# Tuning a nanobody against YebF

An aspartate on a strand of YebF, a protein from Enterobacterales, sat beneath a cluster of arginine and phenylalanine side chains from the starting nanobody. Around it lay a mix of acidic, basic and uncharged residues. All structures and binding effects described here were computed, and none was measured in a laboratory.

Target sequence: MNKITLGVAGLALALSAGVAQAQQSEQRVVTIANCEQTTATQLSTMVKNDFLQNRIPRWADDKALLGTSTPVVWVNQDQVTQKGSDWVLKLTVRGTKVDKNYTVNVDCKAGKLEYSHPE

Starting nanobody: QVQLQESGGGLVQAGGSLRLSCTTSGFTGSISNVSWFRQAPGEEREFVGRIFVYDGSTRYADSVKGRFTISRDNAKNTFYLQMNSLKTEDTAVYYCAAMDSKIGRWYWGQGTQVTVSS

Modelled complex:
Amino acid sequence: MNKITLGVAGLALALSAGVAQAQQSEQRVVTIANCEQTTATQLSTMVKNDFLQNRIPRWADDKALLGTSTPVVWVNQDQVTQKGSDWVLKLTVRGTKVDKNYTVNVDCKAGKLEYSHPE
Amino acid sequence: QVQLQESGGGLVQAGGSLRLSCTTSGFTGSISNVSWFRQAPGEEREFVGRIFVYDGSTRYADSVKGRFTISRDNAKNTFYLQMNSLKTEDTAVYYCAAMDSKIGRWYWGQGTQVTVSS
Repeated sequence: MNKITLGVAGLALALSAGVAQAQQSEQRVVTIANCEQTTATQLSTMVKNDFLQNRIPRWADDKALLGTSTPVVWVNQDQVTQKGSDWVLKLTVRGTKVDKNYTVNVDCKAGKLEYSHPE
Repeated sequence: QVQLQESGGGLVQAGGSLRLSCTTSGFTGSISNVSWFRQAPGEEREFVGRIFVYDGSTRYADSVKGRFTISRDNAKNTFYLQMNSLKTEDTAVYYCAAMDSKIGRWYWGQGTQVTVSS
């Protein structure tokens, strides 16, 4: 791997900055810490923190749309559901330019989150 | 219009194999995963397996692990559930599901019946 980090360490010997950026901008599935033993409230906090710390700083289009890298983020606990092995939550995100919602699917056994595009 | 359509269900003897297809169309965003669920009469719908499109990784319910495999047709928006070593307890209606990532909405197919006879 090139020591100039393209955001992820791994088998990346042939990656270019342009290719890596295009793949990340199209993909909304990311890794999260094991959440198999979390409550709905704990999971909501984990997802909010992941969005603010890891997603919005890297998603340039979303940041530009919202107008800030530090939007206000809220989860309505009444809208947190569990279906089979999945959790589904909705992030309400208030930026300086616009408010948006994200639907987030969480597969705690796989350790993966899936964010929608902002709506 | 967003559509998911399952096909390939039918009657098969125990120990046999069957391949289901899930054809996706009309999505405005990327599909990041496709999931298979099943529901037997009088039972709650249960998770069968999932493929994550980005890295091709899969996860399966314990009851089907080692017998079922999910794959994707790279040239088309079709996902497969290969079911081997079928058992009578695999009898169910099988559903595929996917999210349209741009609007944050899950879509489900109408289901396909799989019946495993002894």

Numbering runs sequentially along each chain, without an antibody scheme. The binder's CDR2 loop covered that aspartate, target D107, while CDR1 met target E114 and CDR3 lay along target T103, N105 and H117. Each swap was made in the binder and compared with the incumbent, the best design up to that point.

## Trial 1: Positions 55 and 102

Upon swapping D to E at position 55 and K to L at position 102, the complex was predicted to form far less readily. Binder D55 in CDR2 had formed a salt bridge with target K112, and binder K102 in CDR3 had rested against target H117. The variant had no reliable pose, and this trial alone could not separate the effect of the longer acid from that of the leucine.

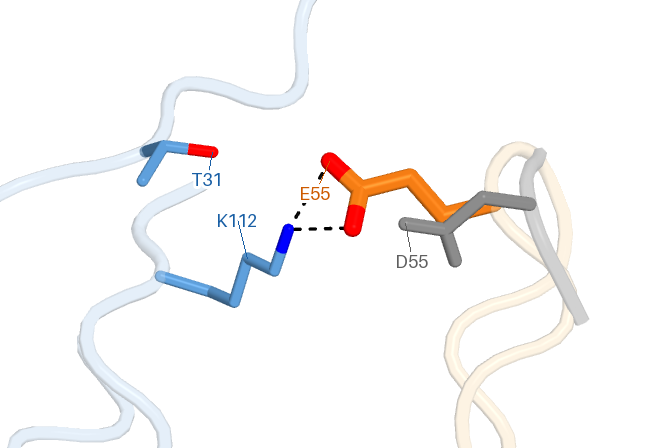
D to E at position 55 near target T31 and K112, with the old side chain gray, the new one orange and target residues blue. Only one of the repeated predictions is pictured each time, with dashes for its possible hydrogen bonds; a bond that most other predictions lack is treated as absent in the text.

## Trial 2: Position 52

The modelled interface for F to L at position 52 was likely far worse than the incumbent's. This CDR2 ring had lain against target D107, A110 and K112, and with leucine the binder could not be placed with confidence. Leucine is also hydrophobic, so the ring's broad, flat face probably mattered.

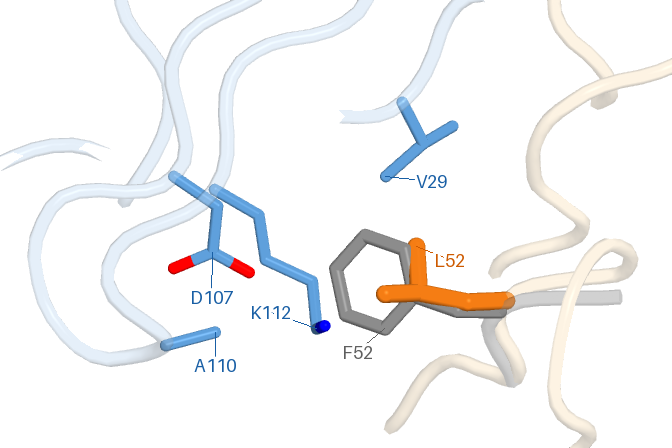
F to L at position 52, overlaid on the earlier pose, with target D107, A110 and K112.

## Trial 3: Position 50

For R to Q at position 50, predicted affinity fell steeply relative to the incumbent. Binder R50 in CDR2 had made salt bridges with target D86 and D107. Glutamine can hydrogen bond but is shorter and neutral, which may explain why no dependable complex emerged.

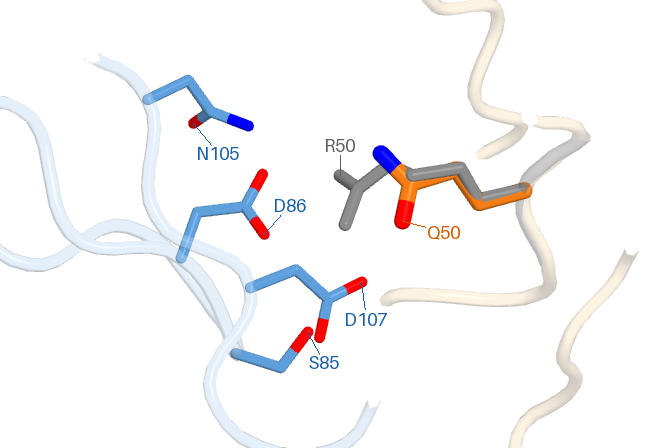
R to Q at position 50, overlaid on the earlier pose, with target D86 and D107.

## Trial 4: Position 50

Per the model, R to E at position 50 probably lowered affinity by a wide margin. The swap put a negative charge where arginine had paired with target D86 and D107, and the pose became uncertain. Repulsion was plausible, although the glutamine result suggested that losing arginine was damaging enough.

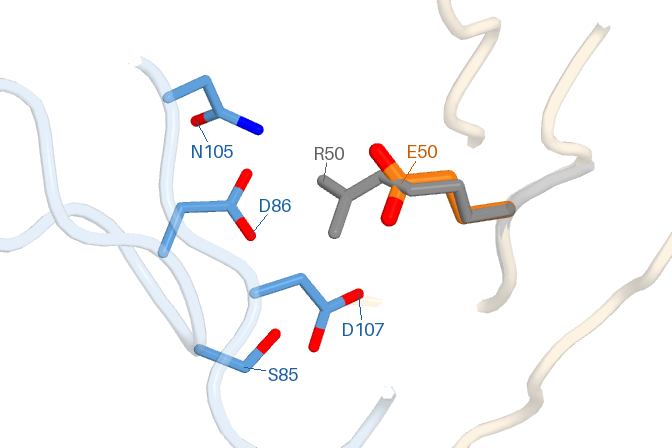
R to E at position 50, overlaid on the earlier pose, with target D86 and D107.

## Trial 5: Position 52

The variant with V in place of F at position 52 behaved in the prediction as a badly compromised binder. No trustworthy pose was found. Valine is even smaller than leucine and presumably could not span the surface that the ring had covered on target D107, A110 and K112.

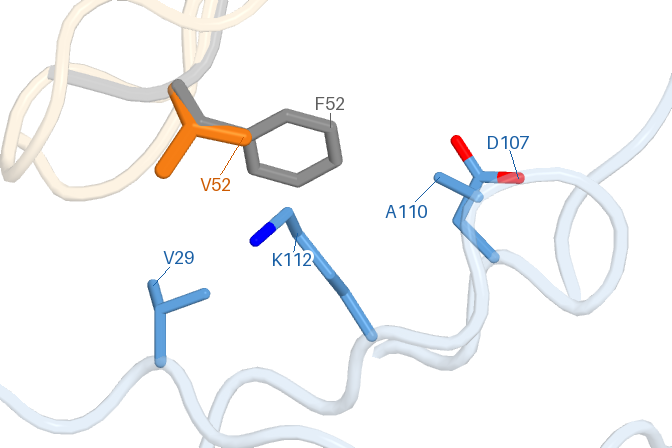
F to V at position 52, overlaid on the earlier pose, with target D107, A110 and K112.

## Trial 6: Position 57

Judged against the incumbent, S to N at position 57 gave a looser predicted hold. This CDR2 serine had only grazed target K112, yet the asparagine variant lacked a settled pose. So faint a contact did not explain the loss.

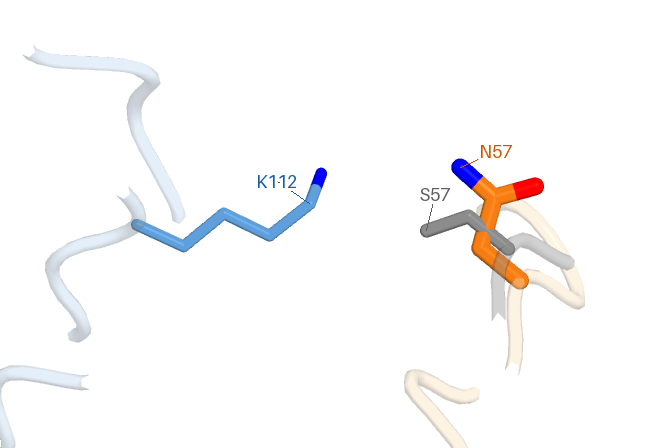
S to N at position 57, with target K112.

## Trial 7: Position 59

After swapping R to G at position 59, the modelled complex formed far less readily. Binder R59 in CDR2 had stretched across target D107, K109 and A110 and formed a salt bridge with D107. Glycine offers neither charge nor side-chain surface, a likely reason the binder's placement became unclear.

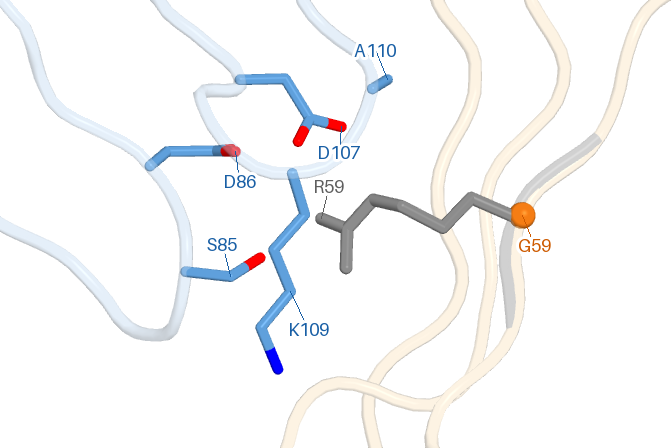
R to G at position 59, overlaid on the earlier pose, with target D107, K109 and A110.

## Trial 8: Position 32

With S to R at position 32, the computed interface was likely much poorer than the incumbent's. The CDR1 serine had nestled against target E114 and hydrogen bonded to it. Arginine looks like a natural partner for glutamate, but it gave no reliable pose, perhaps because the spot was too tight for it.

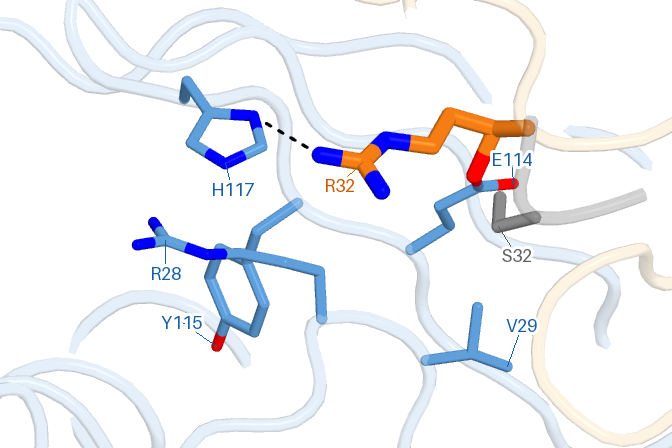
S to R at position 32, with target R28, V29 and E114.

## Trial 9: Positions 50 and 106

For R to Y at position 50 together with W to H at position 106, expected affinity dropped sharply. Binder R50 had paired with target D86 and D107, while binder W106 in CDR3 had leaned on target N105. The variant could not be placed reliably. Given the earlier swaps at position 50, losing arginine could have sufficed, leaving the histidine's effect unknown.

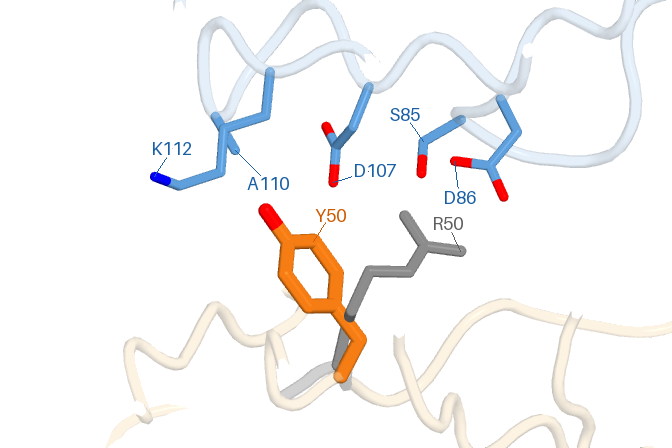
R to Y at position 50, overlaid on the earlier pose, with target D86 and D107.

## Trial 10: Position 52

According to the model, F to D at position 52 probably cut affinity severely. A small acid replaced the ring that had covered target D107, A110 and K112, and no clear pose remained. Repulsion from D107 may have contributed, but loss of the ring was the feature shared with leucine and valine. The starting design was still the incumbent.

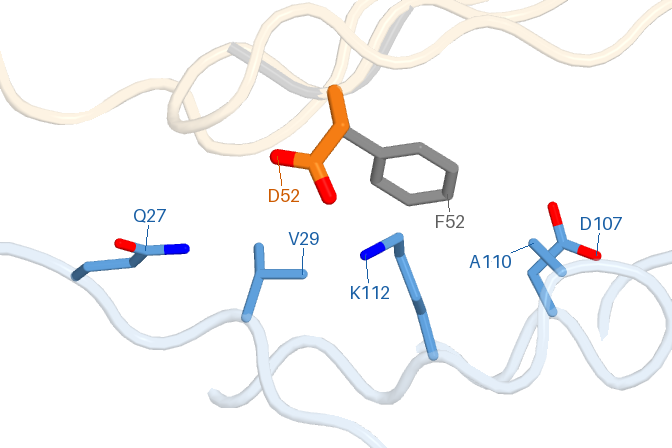
F to D at position 52, overlaid on the earlier pose, with target D107, A110 and K112.

## Trial 11: Position 102

On its own, K to L at position 102 gave a greatly improved binder in the prediction and became the incumbent. Leucine still rested against target H117, and the backbone-to-backbone hydrogen bond with H117 moved from binder S101 to L102. Binder G104 gained a backbone hydrogen bond to target N105, while binder S32 kept its hydrogen bond to target E114 but lost its packing there.

CDR3 seemed to have settled into a better alignment along the target. Since the same leucine was present in trial 1, that loss now pointed to glutamate at position 55, possibly too long for the pairing with target K112.

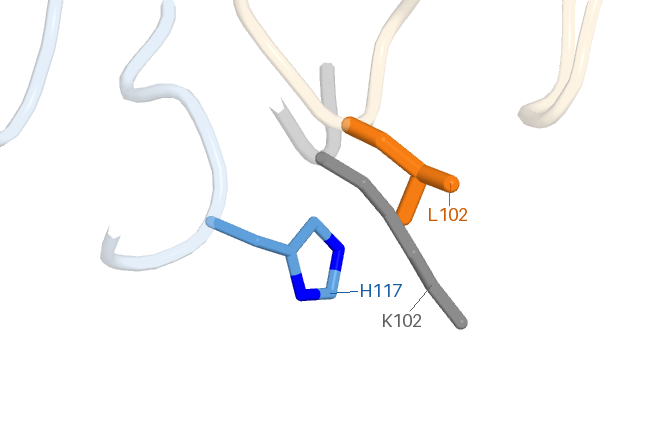
K to L at position 102, with target H117.

## Trial 12: Position 32

Compared with the new incumbent, S to G at position 32 loosened the predicted hold and was not kept. Glycine still hydrogen bonded to target E114, through its backbone, but CDR3 shifted. The backbone bond with target H117 returned from binder L102 to S101, binder G104 lost its bond to target N105, and binder M99 left N105 for target T103 and S116. Serine may therefore have helped steady the alignment while being small enough to fit.

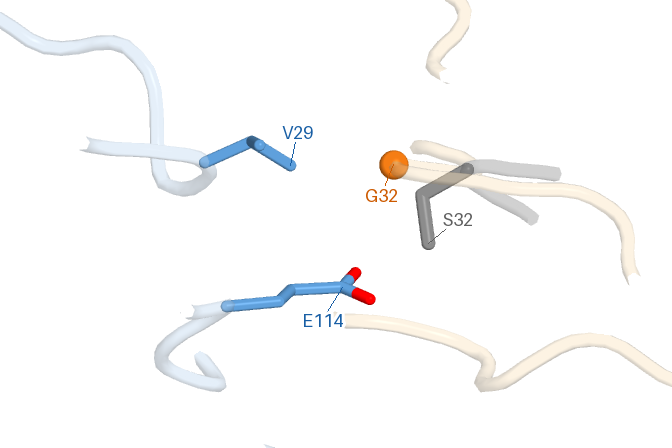
S to G at position 32, with target V29 and E114.

## Trial 13: Positions 52 and 104

Upon swapping F to Q at position 52 and G to N at position 104, the complex was predicted to form much less readily. Binder F52 had covered target D107, A110 and K112, and the backbone of binder G104 had bonded to target N105. The variant had no convincing pose. Removing the ring was the likelier cause, given the other swaps there, but asparagine was never tested alone.

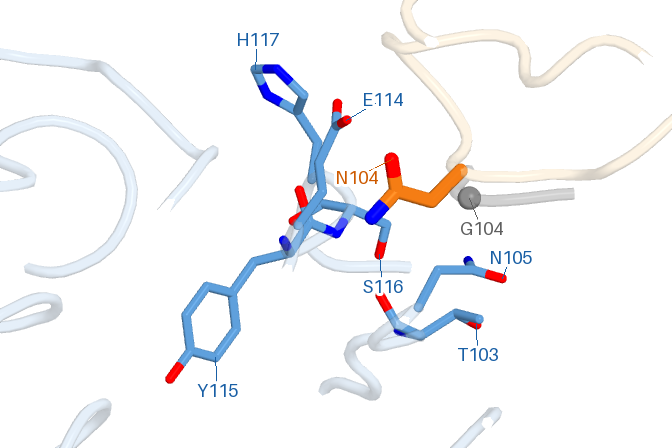
G to N at position 104, overlaid on the earlier pose, with target T103, N105 and E114.

## Trial 14: Position 104

The modelled interface for G to L at position 104 was likely better than the incumbent's, and the swap was carried forward. Where glycine had offered a backbone hydrogen bond to target N105, leucine spread across target T103, V104, E114, Y115 and S116. Binder M99 lost its packing against target E114, and binder W106 lost a hydrogen bond to target N105. The newly covered surface apparently outweighed these losses, since even polar residues have carbon atoms for leucine to lie against.

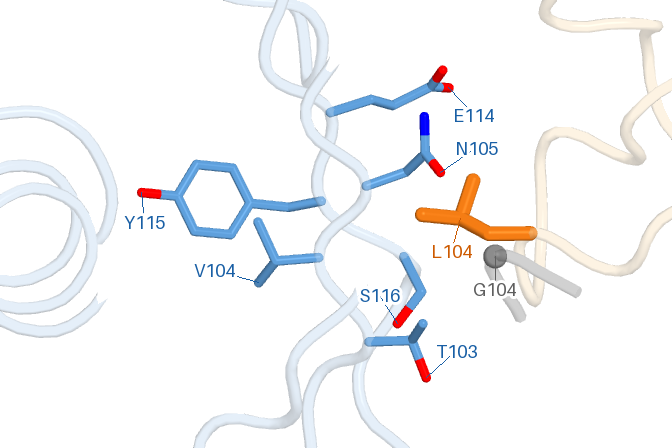
G to L at position 104, with target T103, V104, E114, Y115 and S116.

## Trial 15: Position 59

For R to K at position 59, predicted affinity fell far below the incumbent's. Binder R59 had by now been hydrogen bonding to target S85, forming salt bridges with D86 and D107, and lying across D107, K109 and A110. Lysine kept the charge but yielded no dependable pose. The site probably needed arginine's flat guanidinium group, which can donate hydrogen bonds in several directions.

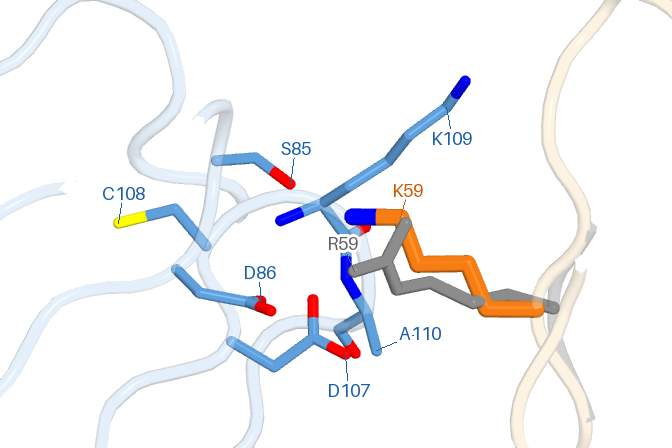
R to K at position 59, overlaid on the earlier pose, with target S85, D86 and D107.

## Trial 16: Positions 102 and 106

Per the model, L to R at position 102 with W to Y at position 106 probably boosted affinity, and both swaps were kept. Arginine preserved leucine's packing and backbone hydrogen bond with target H117, and neither aromatic residue at binder position 106 touched the target consistently. The contacts did not explain the gain, and neither swap could be credited alone. The result did suggest that trial 11 had involved more than removing a positive charge.

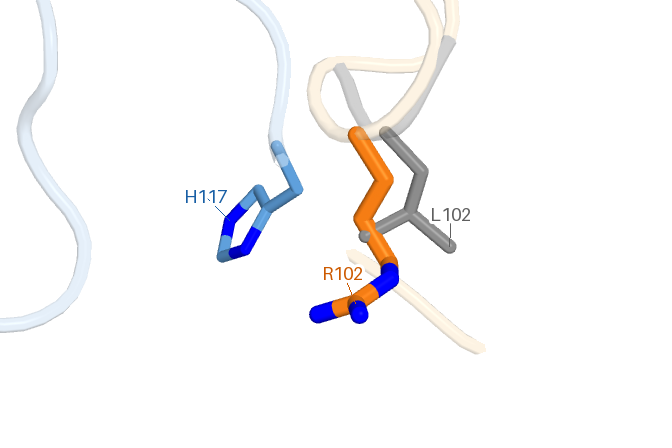
L to R at position 102, with target H117.

## The resulting design

The best design came from trial 16 and ranked far above the start in the predictions. Its net swaps all lay in CDR3: K to R at position 102, G to L at position 104 and W to Y at position 106.

Final nanobody: QVQLQESGGGLVQAGGSLRLSCTTSGFTGSISNVSWFRQAPGEEREFVGRIFVYDGSTRYADSVKGRFTISRDNAKNTFYLQMNSLKTEDTAVYYCAAMDSRILRYYWGQGTQVTVSS

Its interface was modelled with confidence and retained the central CDR2 contacts. Binder Y54 rested against target V29 and K112 and hydrogen bonded to the latter. In the binder's framework, D62 formed a salt bridge with target K109, although binder K65 brought a like charge close to that same lysine.

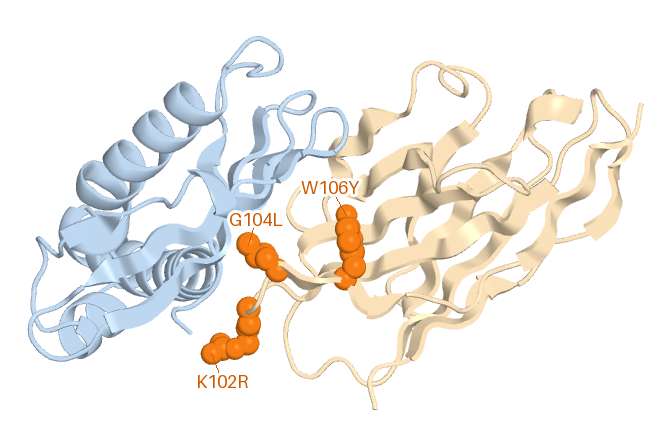
The whole final complex, with the target pale blue, the binder pale orange and side chains that differ from the start as orange spheres.

## What YebF wanted from a binder

The predictions favored arginines at binder positions 50 and 59 facing target D86 and D107, and a phenylalanine ring at 52 over target D107, A110 and K112. Nearby, they preferred small polar side chains on the binder: serine at 32 against target E114, serine at 57 and, by inference, aspartate at 55 against target K112. In CDR3 they favored leucine at 104 across the target's strands, and a residue at 102 that made a backbone bond with target H117, as leucine did and as arginine did alongside tyrosine at 106.

The swaps to avoid were replacing either CDR2 arginine (even with lysine at 59), trading the ring at 52 for a smaller or polar side chain, lengthening the acid at 55, putting asparagine at 57, and giving position 32 either a bulky side chain or none.